# Antibody Fv variants against a DUF721 domain-containing protein

An arginine projected from a strand of the target, a bacterial DUF721 domain-containing protein, into three acidic side chains of the starting antibody Fv.

Target sequence: MQKISGILSKLLKQYGLEGKMLEYTMADKWEAIVGNTIATHTCPAGIRYKKLYILVDSPVWVQEMSFYKDELIEKVNNYFGKKIINDVYLKTGNILNGK

Starting design: VH: QVQLQESGAGLVKPSETLSLTCGVAGGFDNFDTYSWIRQPPGKGLEWIGEIYLDGSTKYNPSLKSRVTISVDTSKSQFSLKLSSVTAADTAVYYCAREVMLSIGVFALEYWGQGTLVTVSS VL: DIQMTQSPSILSASVGDRVTITCRASQSIGSALAWYQQKPGKAPTLVIYDASTRPSGVPSRFSGTESGTEFTLTISSLQPDDFATYYCQQDYSPHSTFGQGTKLEIK

Structure prediction before any mutation:
């Protein structure tokens, strides 16, 4: 899918809806953003103040993904065409409830 | 058992710096944010600010020029410094822990018991 | 800054009454509103979050609703333990704010 257009993004920001739209898009397009391997073991748990919160299904995957935080930030920002996050927080949890 | 405990001097002289520390029993959680809130005697709650574990902060604009919040993850503590205090800064100071209660939804679920700090000459 | 205005400032009621406390935001905050209960000499405790959700352990007589920028805390049958001061808090903006409080006291 195409990233949100600049006109649409400006309109959403004007009416204070951009944050909720980003969270929805993040959850809906998660596999396209991070790839199948990461998406199978994770789910996005929200964005707050440019921090992306991610639930991970095991401590091994938490450790693995902690090693690649910068790449993950880059993948997310590239998908949206601008810097929407500047950090990632990882925690083990039930990824089915994240849906 | 108490999850959050404020400590620090209960009396501070005008123009000096108020300094408090909050101990977080059980350690920090990656999803939580750590906050300071105050309440002048007989008055309402005032949010001072919050800190994330990466060290980034958000402050009440009316206090921003005088407030520093910091975190020490090795000691499981976060701290408040409020400079140039006056009698108007006399209050009960609470530390609090903001948790994710559901996907993308946060609230201040855990509060310390509060500590009175009096600004008096 | 987002101003949170509570009404009334003081509410007198009897055990068994249904009471309603209102909080109005100065602009849209979605559902990013929490309610806290505070008894004298104690820290606040969370009663409602996300405008209408009750955390585990909070009695079912507490409920929250929203309509536009107006938020309401309702206690359906007041108990002795419910006499306290109540605060709303918005967490929509990076600079969170509390309402000024509503003291619920025994008639």
């Amino acid at each position: 899918m195409q990233k949100i257009s600049g006109i649409l993004s400006k309109l959403l920001k004007q009416y204070g809806l951009e944050g909720k739209m980003l969270e929805y898009t993040m959850a809906d397009k998660w596999e396209a953003i991070v790839g199948n391997t990461i998406a199978t073991h994770t789910c996005p748990a929200g964005i707050r103040y440019k921090k992306l919160y991610i639930l991970v299904d095991s401590p091994v995957w938490v450790q693995e993904m902690s090693f690649y935080k910068d790449e993950l930030i880059e993948k997310v920002n590239n998908y949206f065409g601008k810097k929407i996050i500047n950090d990632v927080y990882l925690k083990t949890g039930n990824i089915l409830n994240g849906k | 058992q108490v999850q959050l405990q404020e400590s620090g001097a209960g009396l501070v002289k005008p123009s000096e710096t108020l300094s408090l520390t909050c101990g977080v029993a059980g350690g920090f959680d990656n999803f939580d944010t750590y906050s300071w809130i105050r309440q002048p005697p007989g008055k309402g709650l005032e949010w001072i600010g919050e800190i994330y574990l990466d060290g980034s902060t958000k402050y009440n604009p009316s206090l921003k020029s005088r407030v520093t919040i910091s975190v020490d993850t090795s000691k499981s503590q976060f701290s408040l410094k409020l400079s140039s205090v006056t009698a108007a800064d006399t209050a009960v100071y609470y530390c609090a822990r903001e948790v994710m209660l559901s996907i993308g939804v946060f609230a201040l679920e855990y509060w310390g018991q509060g500590t009175l700090v009096t600004v008096s000459s | 800054d987002i101003q949170m205005t509570q009404s009334p400032s003081i509410l007198s009621a009897s055990v068994g009454d249904r009471v309603t406390i209102t909080c109005r935001a100065s602009q849209s905050i979605g559902s990013a509103l929490a309610w806290y209960q505070q008894k004298p000499g104690k820290a606040p405790t969370l009663v409602i979050y996300d405008a209408s959700t009750r955390p585990s352990g909070v009695p079912s007589r507490f409920s929250g609703t929203e309509s536009g920028t107006e938020f309401t805390l309702t206690i359906s049958s007041l108990q002795p333990d419910d006499f306290a001061t109540y605060y709303c808090q918005q967490d929509y903006s990076p600079h969170s704010t509390f309402g000024q409080g509503t003291k619920l006291e025994i008639k």

Every structure here was predicted, and every effect came from a computed assessment of the interface, not a measurement. HC and LC denote the binder's heavy and light chains, each numbered sequentially, and the parent is the best design going into a round.

That arginine, target R48, formed salt bridges with HC E50, HC E98 and LC D91. Nearby, HC F31 lay against target A45, Y53, I54, L55, Y89, L90 and K91, while HC G104 made a backbone-to-backbone hydrogen bond with target A45.

## Round 1: HC D54->W and HC I103->Y

The HC D54->W and HC I103->Y changes seemed to hurt predicted binding, and the parent stayed. HC D54 had formed a salt bridge with target K51, despite the like charge of target D87 nearby, and HC I103 had rested on target A45. The variant could not be placed reliably, so lost charge pairing and added bulk remained only possible causes.

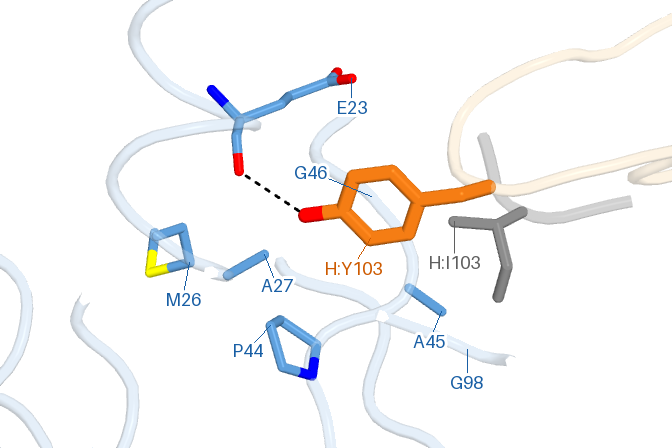
HC I103->Y, with the old side chain gray, the new one orange, and target residues including E23, P44 and A45 blue. Here and below, any dashes link polar atoms that lie close in one sampled model; the text follows the consensus of the predictions, so the two can differ.

## Round 2: HC L53->Y

The HC L53->Y variant's predicted affinity increased, and it became the parent. Leucine had only grazed target Y89, whereas tyrosine packed against it. In this setting, the broader aromatic contact probably outweighed the accompanying loss of the salt bridge between HC E50 and target R48.

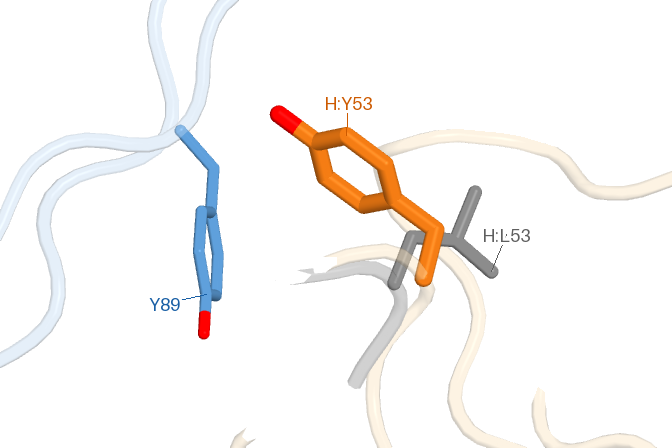
HC L53->Y beside target Y89, with the old binder laid onto the new pose.

## Round 3: HC F31->Y

With HC F31->Y, the design ranked far below the parent as a predicted binder and was dropped. Phenylalanine had lain against a largely nonpolar patch including target A45, Y53, L55 and Y89. Tyrosine yielded no dependable pose; perhaps its hydroxyl found neither room nor a hydrogen-bond partner there.

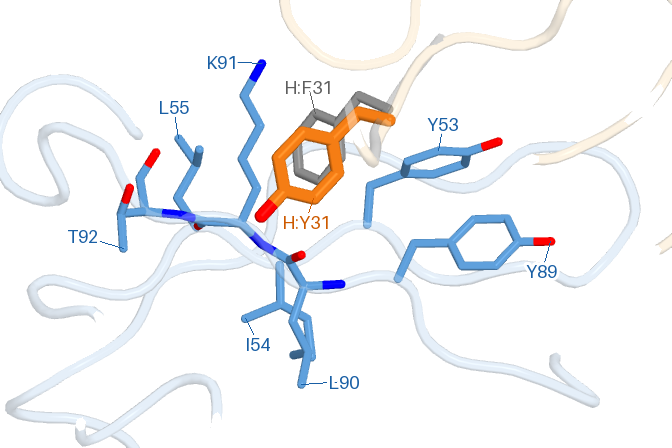
HC F31->Y near target Y53, L55 and Y89, with the variant laid onto the earlier design's pose.

## Round 4: HC Y53->L and LC D91->Q

In the variant with HC Y53->L and LC D91->Q, the modelled interaction was roughly preserved, and the parent stayed. Glutamine kept the backbone hydrogen bond to target Y49 but gave up the salt bridge to target R48. Leucine lost the packing on target Y89, and HC K58 came away from target Y49. The contacts did not explain why these losses cost so little.

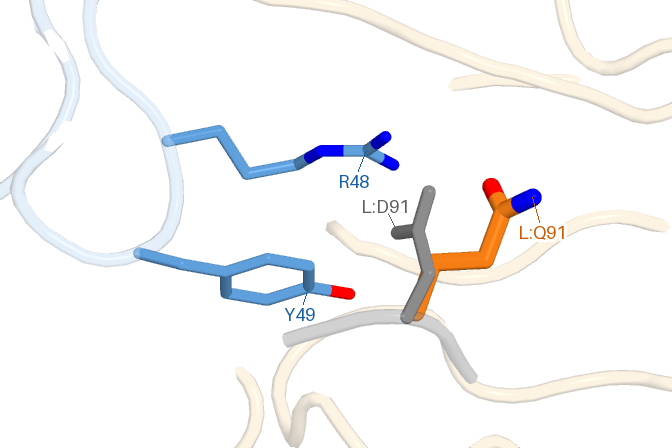
LC D91->Q beside target R48 and Y49.

## Round 5: HC F31->A and HC K58->G

For HC F31->A with HC K58->G, predicted affinity was sharply down, and neither was kept. Alanine removed the ring from the patch around target L55, and glycine removed the side chain lying on target Y49. No reliable complex emerged. Emptying the patch was a plausible cause, though the two changes were not separated.

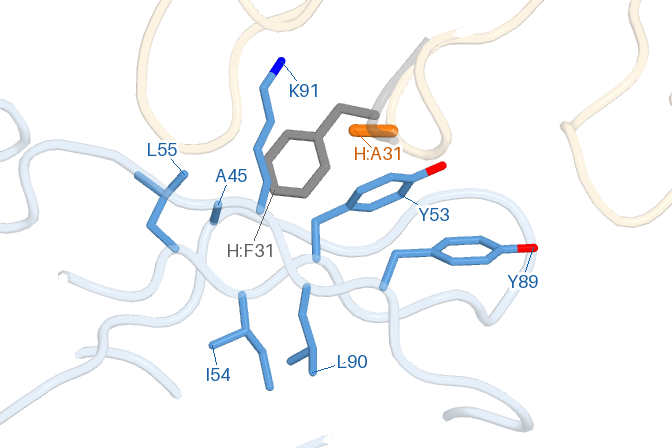
HC F31->A among target A45, Y53, L55, Y89 and K91.

## Round 6: HC T33->Q and HC E98->Y

HC T33->Q and HC E98->Y were predicted to make the binder more potent at binding, and both were carried forward. Threonine had scarcely reached target R48, but the longer glutamine hydrogen-bonded to it. Tyrosine gave up the HC E98 salt bridge to that arginine, while HC E50 regained its own. HC N30 gained packing on target K91, and HC Y52 shifted from target K51 to target Y53. The arginine thus kept polar partners, which may have made the exchange favorable.

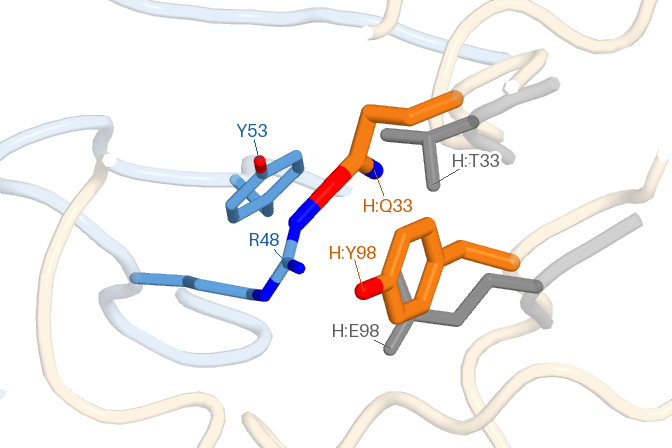
HC T33->Q and HC E98->Y beside target R48 and Y53.

## Round 7: HC K58->N and HC Y98->E

The HC K58->N and HC Y98->E changes seemed to help predicted binding, giving a new parent. The restored glutamate paired with target R48 as the HC E50 bridge dropped away. Asparagine only brushed target Y49, where lysine had packed, and HC Y52 regained target K51. Having both HC Q33 and HC E98 on the arginine may have helped, but asparagine's share was unresolved.

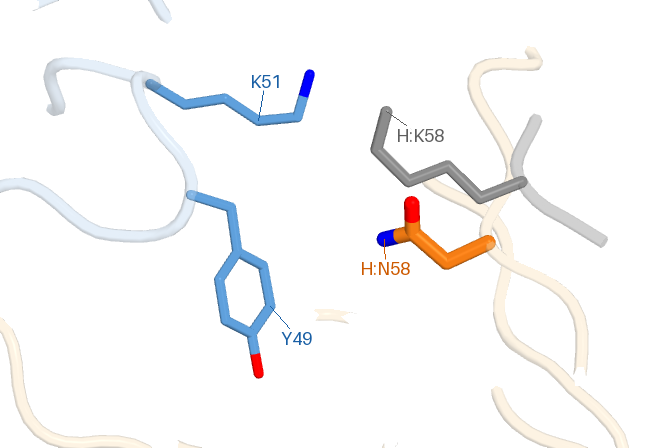
HC K58->N near target Y49 and K51.

## Round 8: HC F31->L

The HC F31->L variant's computed affinity decreased greatly, so phenylalanine stayed. Its ring had spanned target A45, Y53 to L55, and Y89 to K91, whereas leucine gave no trustworthy pose. Hydrophobicity alone was apparently insufficient. Together with the tyrosine and alanine variants, this suggested a need for a flat, unsubstituted ring.

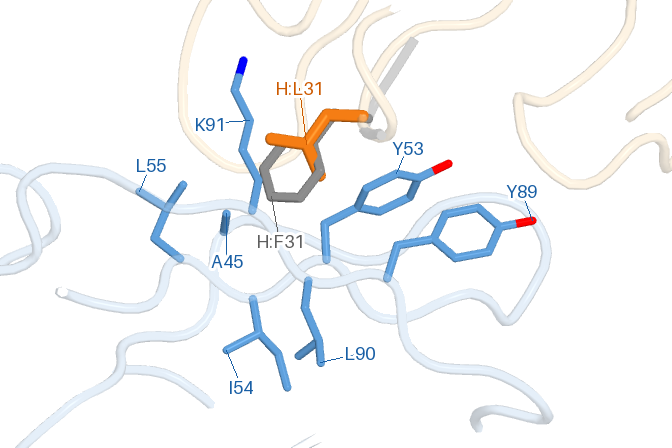
HC F31->L among target A45, Y53, L55, Y89 and K91.

## Round 9: HC M100->F and LC P94->Y

With HC M100->F and LC P94->Y, the design fell far below the parent in predicted binding and was set aside. HC F100 kept methionine's contact with target A45 but traded target Y53 for L55; LC Y94, like proline, lay on target Y49. HC F31 lost target A45, and HC Y52 lost its packing and hydrogen bond with target Y53. The larger rings may have displaced their neighbors, at a cost not repaid by new contacts from HC Q33 to target Y53 and from HC E50 and HC Y52 to target R48.

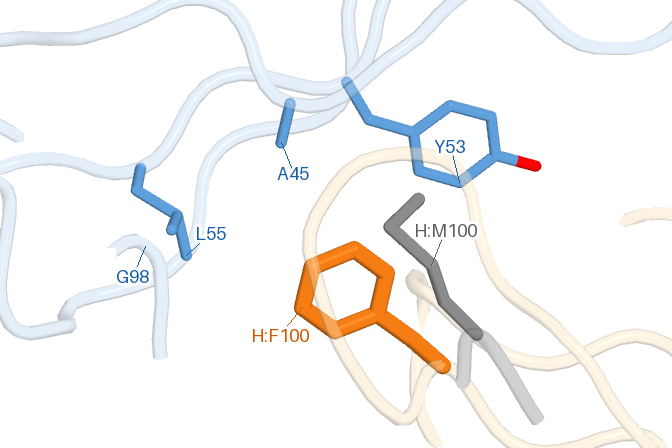
HC M100->F near target A45, Y53 and L55.

## Round 10: HC Q33->P and LC S31->T

In the variant with HC Q33->P and LC S31->T, the modelled interaction was greatly weakened, and both were discarded. Glutamine had hydrogen-bonded to target R48, while serine had only skimmed target K20. The variant's placement was uncertain. Proline, which cannot make that bond and constrains the backbone, was the likelier cause, though it was not tested alone.

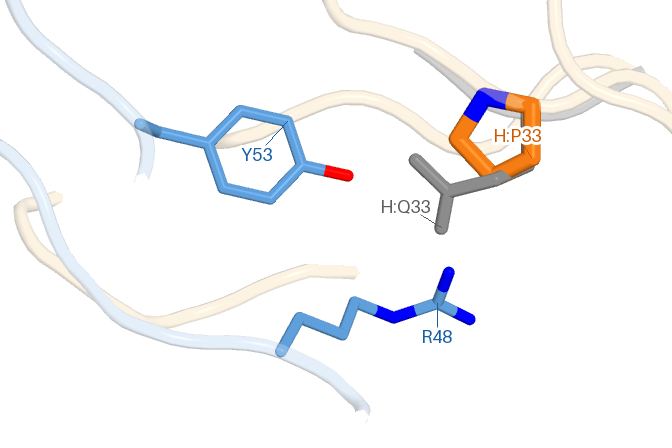
HC Q33->P beside target R48 and Y53.

## Round 11: HC G104->M

For HC G104->M, computed affinity was steeply down, and glycine was retained. Methionine touched target A45, G46, I47, R48 and Y53, but the backbone hydrogen bond to target A45 disappeared. HC F31 also lost target A45 and I54, and HC Y52 stopped packing on target Y53. The added side chain probably wedged into a place where glycine had allowed a close approach.

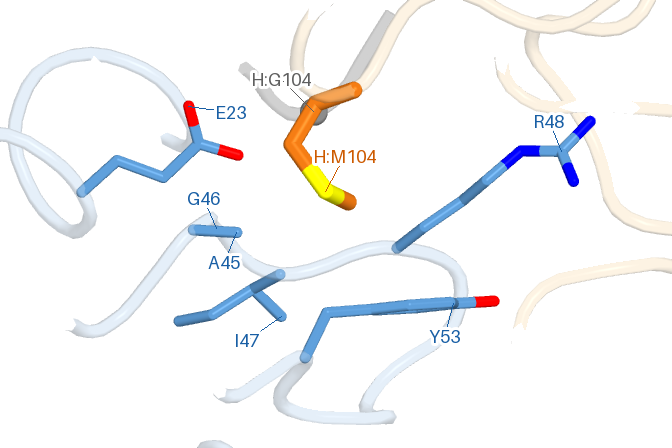
HC G104->M among target A45, G46, I47, R48 and Y53.

## Round 12: LC D50->S and LC P94->L

LC D50->S and LC P94->L were expected to make the binder far less potent at binding, so the parent stood. Serine lost the aspartate's salt bridge to target K20 and found no stable contact, while leucine retained proline's packing on target Y49. The missing charge pair was the visible loss, but removing proline's restraint on its loop could also have mattered.

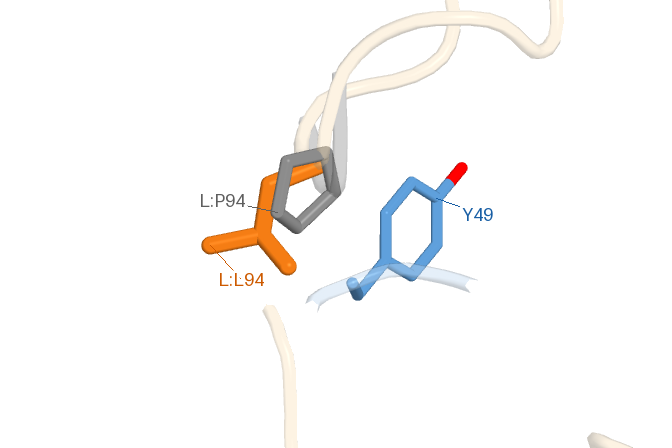
LC P94->L beside target Y49.

## Round 13: HC G104->V and LC S31->W

The HC G104->V and LC S31->W changes seemed to hurt predicted binding badly and were dropped. Valine exchanged the backbone hydrogen bond to target A45 for packing on target E23 and G46. Tryptophan lay against target L17 and K20, where serine had made little contact. Crowding at either position could have been responsible.

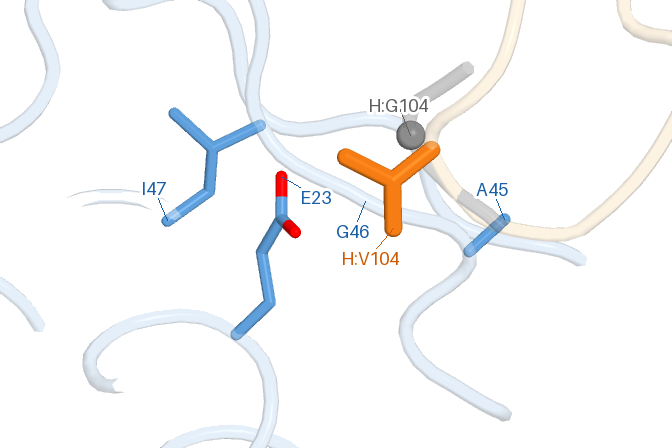
HC G104->V near target E23, A45, G46 and I47.

## Round 14: HC E50->Y and LC P94->I

Predicted affinity decreased for the variant with HC E50->Y and LC P94->I, leaving the parent in place. Tyrosine, like glutamate, only grazed target Y49, and isoleucine packed on that residue as proline had. These similar contacts did not explain the decline.

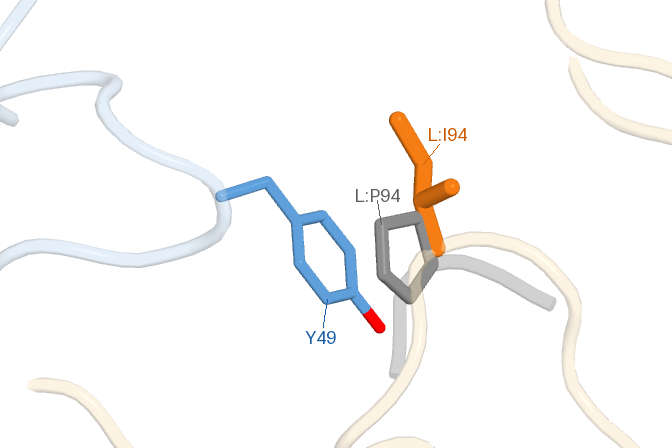
LC P94->I beside target Y49.

## Round 15: LC Y92->F

With LC Y92->F, the design ranked alongside the parent as a predicted binder and was not adopted. Tyrosine had lightly touched target G16 and Y49, while phenylalanine settled on target G16. The hydroxyl apparently contributed little.

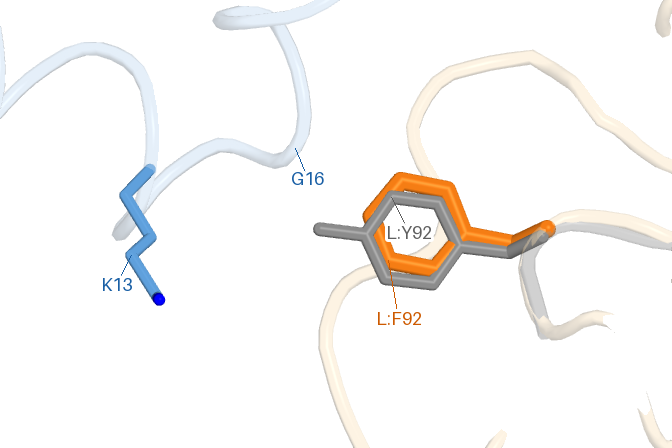
LC Y92->F near target K13 and G16.

## Round 16: HC Y53->L and HC I103->R

In the variant with HC Y53->L and HC I103->R, the computed interaction was about as strong as before, and the parent was kept. Leucine again lost target Y89. Arginine replaced isoleucine's contact on target A45 with packing on target E23 and a hydrogen bond to the target P44 backbone. HC Y52 lost its hold on target Y53, and HC G104 its bond to target A45. Arginine's new contacts may have offset these losses.

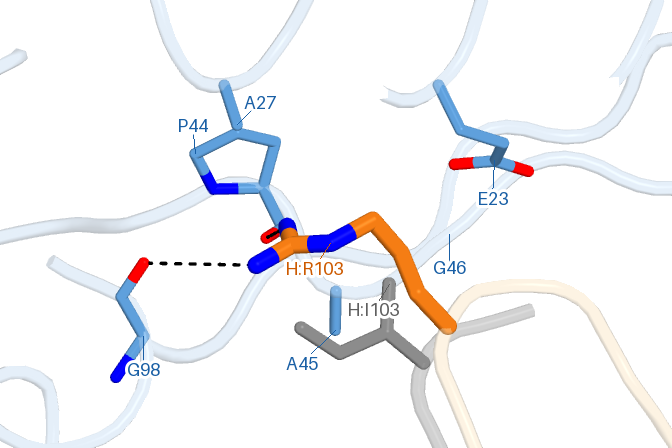
HC I103->R near target E23, P44 and A45.

## The design with HC T33->Q, L53->Y and K58->N

The best design came from round 7. It ranked far above the start in predicted binding, with a confidently modelled interface.

Final design: VH: QVQLQESGAGLVKPSETLSLTCGVAGGFDNFDQYSWIRQPPGKGLEWIGEIYYDGSTNYNPSLKSRVTISVDTSKSQFSLKLSSVTAADTAVYYCAREVMLSIGVFALEYWGQGTLVTVSS VL: DIQMTQSPSILSASVGDRVTITCRASQSIGSALAWYQQKPGKAPTLVIYDASTRPSGVPSRFSGTESGTEFTLTISSLQPDDFATYYCQQDYSPHSTFGQGTKLEIK

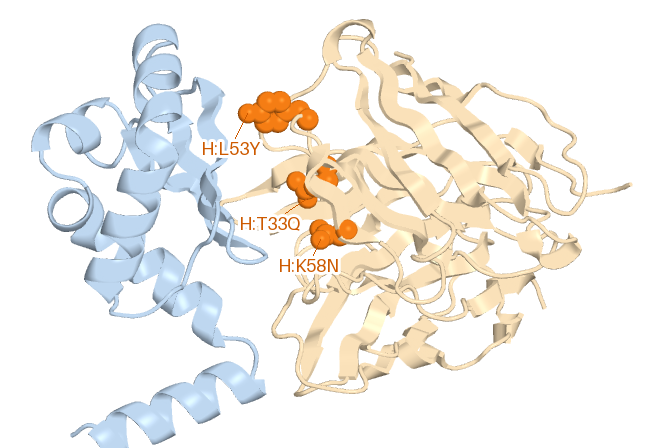
The whole final complex, with the target pale blue, the binder pale orange, and side chains differing from the start as orange spheres.

## What the target wanted from a binder

The predictions most clearly favored phenylalanine at HC 31, on the patch around target L55, and glycine at HC 104, against target A45. Glycine's small size seemed to matter beyond its hydrogen bond, which one variant lost at no net cost. Target R48 was best served by polar and acidic partners, HC Q33, HC E98 and LC D91, although individual salt bridges proved dispensable in some combinations. Tyrosine at HC 53 helped against target Y89, though leucine matched it when paired with other changes.

On evidence from paired changes only, the predictions also favored keeping flexible HC M100 on target A45 and Y53, acidic LC D50 opposite target K20, and LC P94 on target Y49. They argued against even conservative replacement of HC F31, a side chain at HC 104 and, less certainly, proline at HC 33 or large aromatic rings at HC 54 and HC 103 together.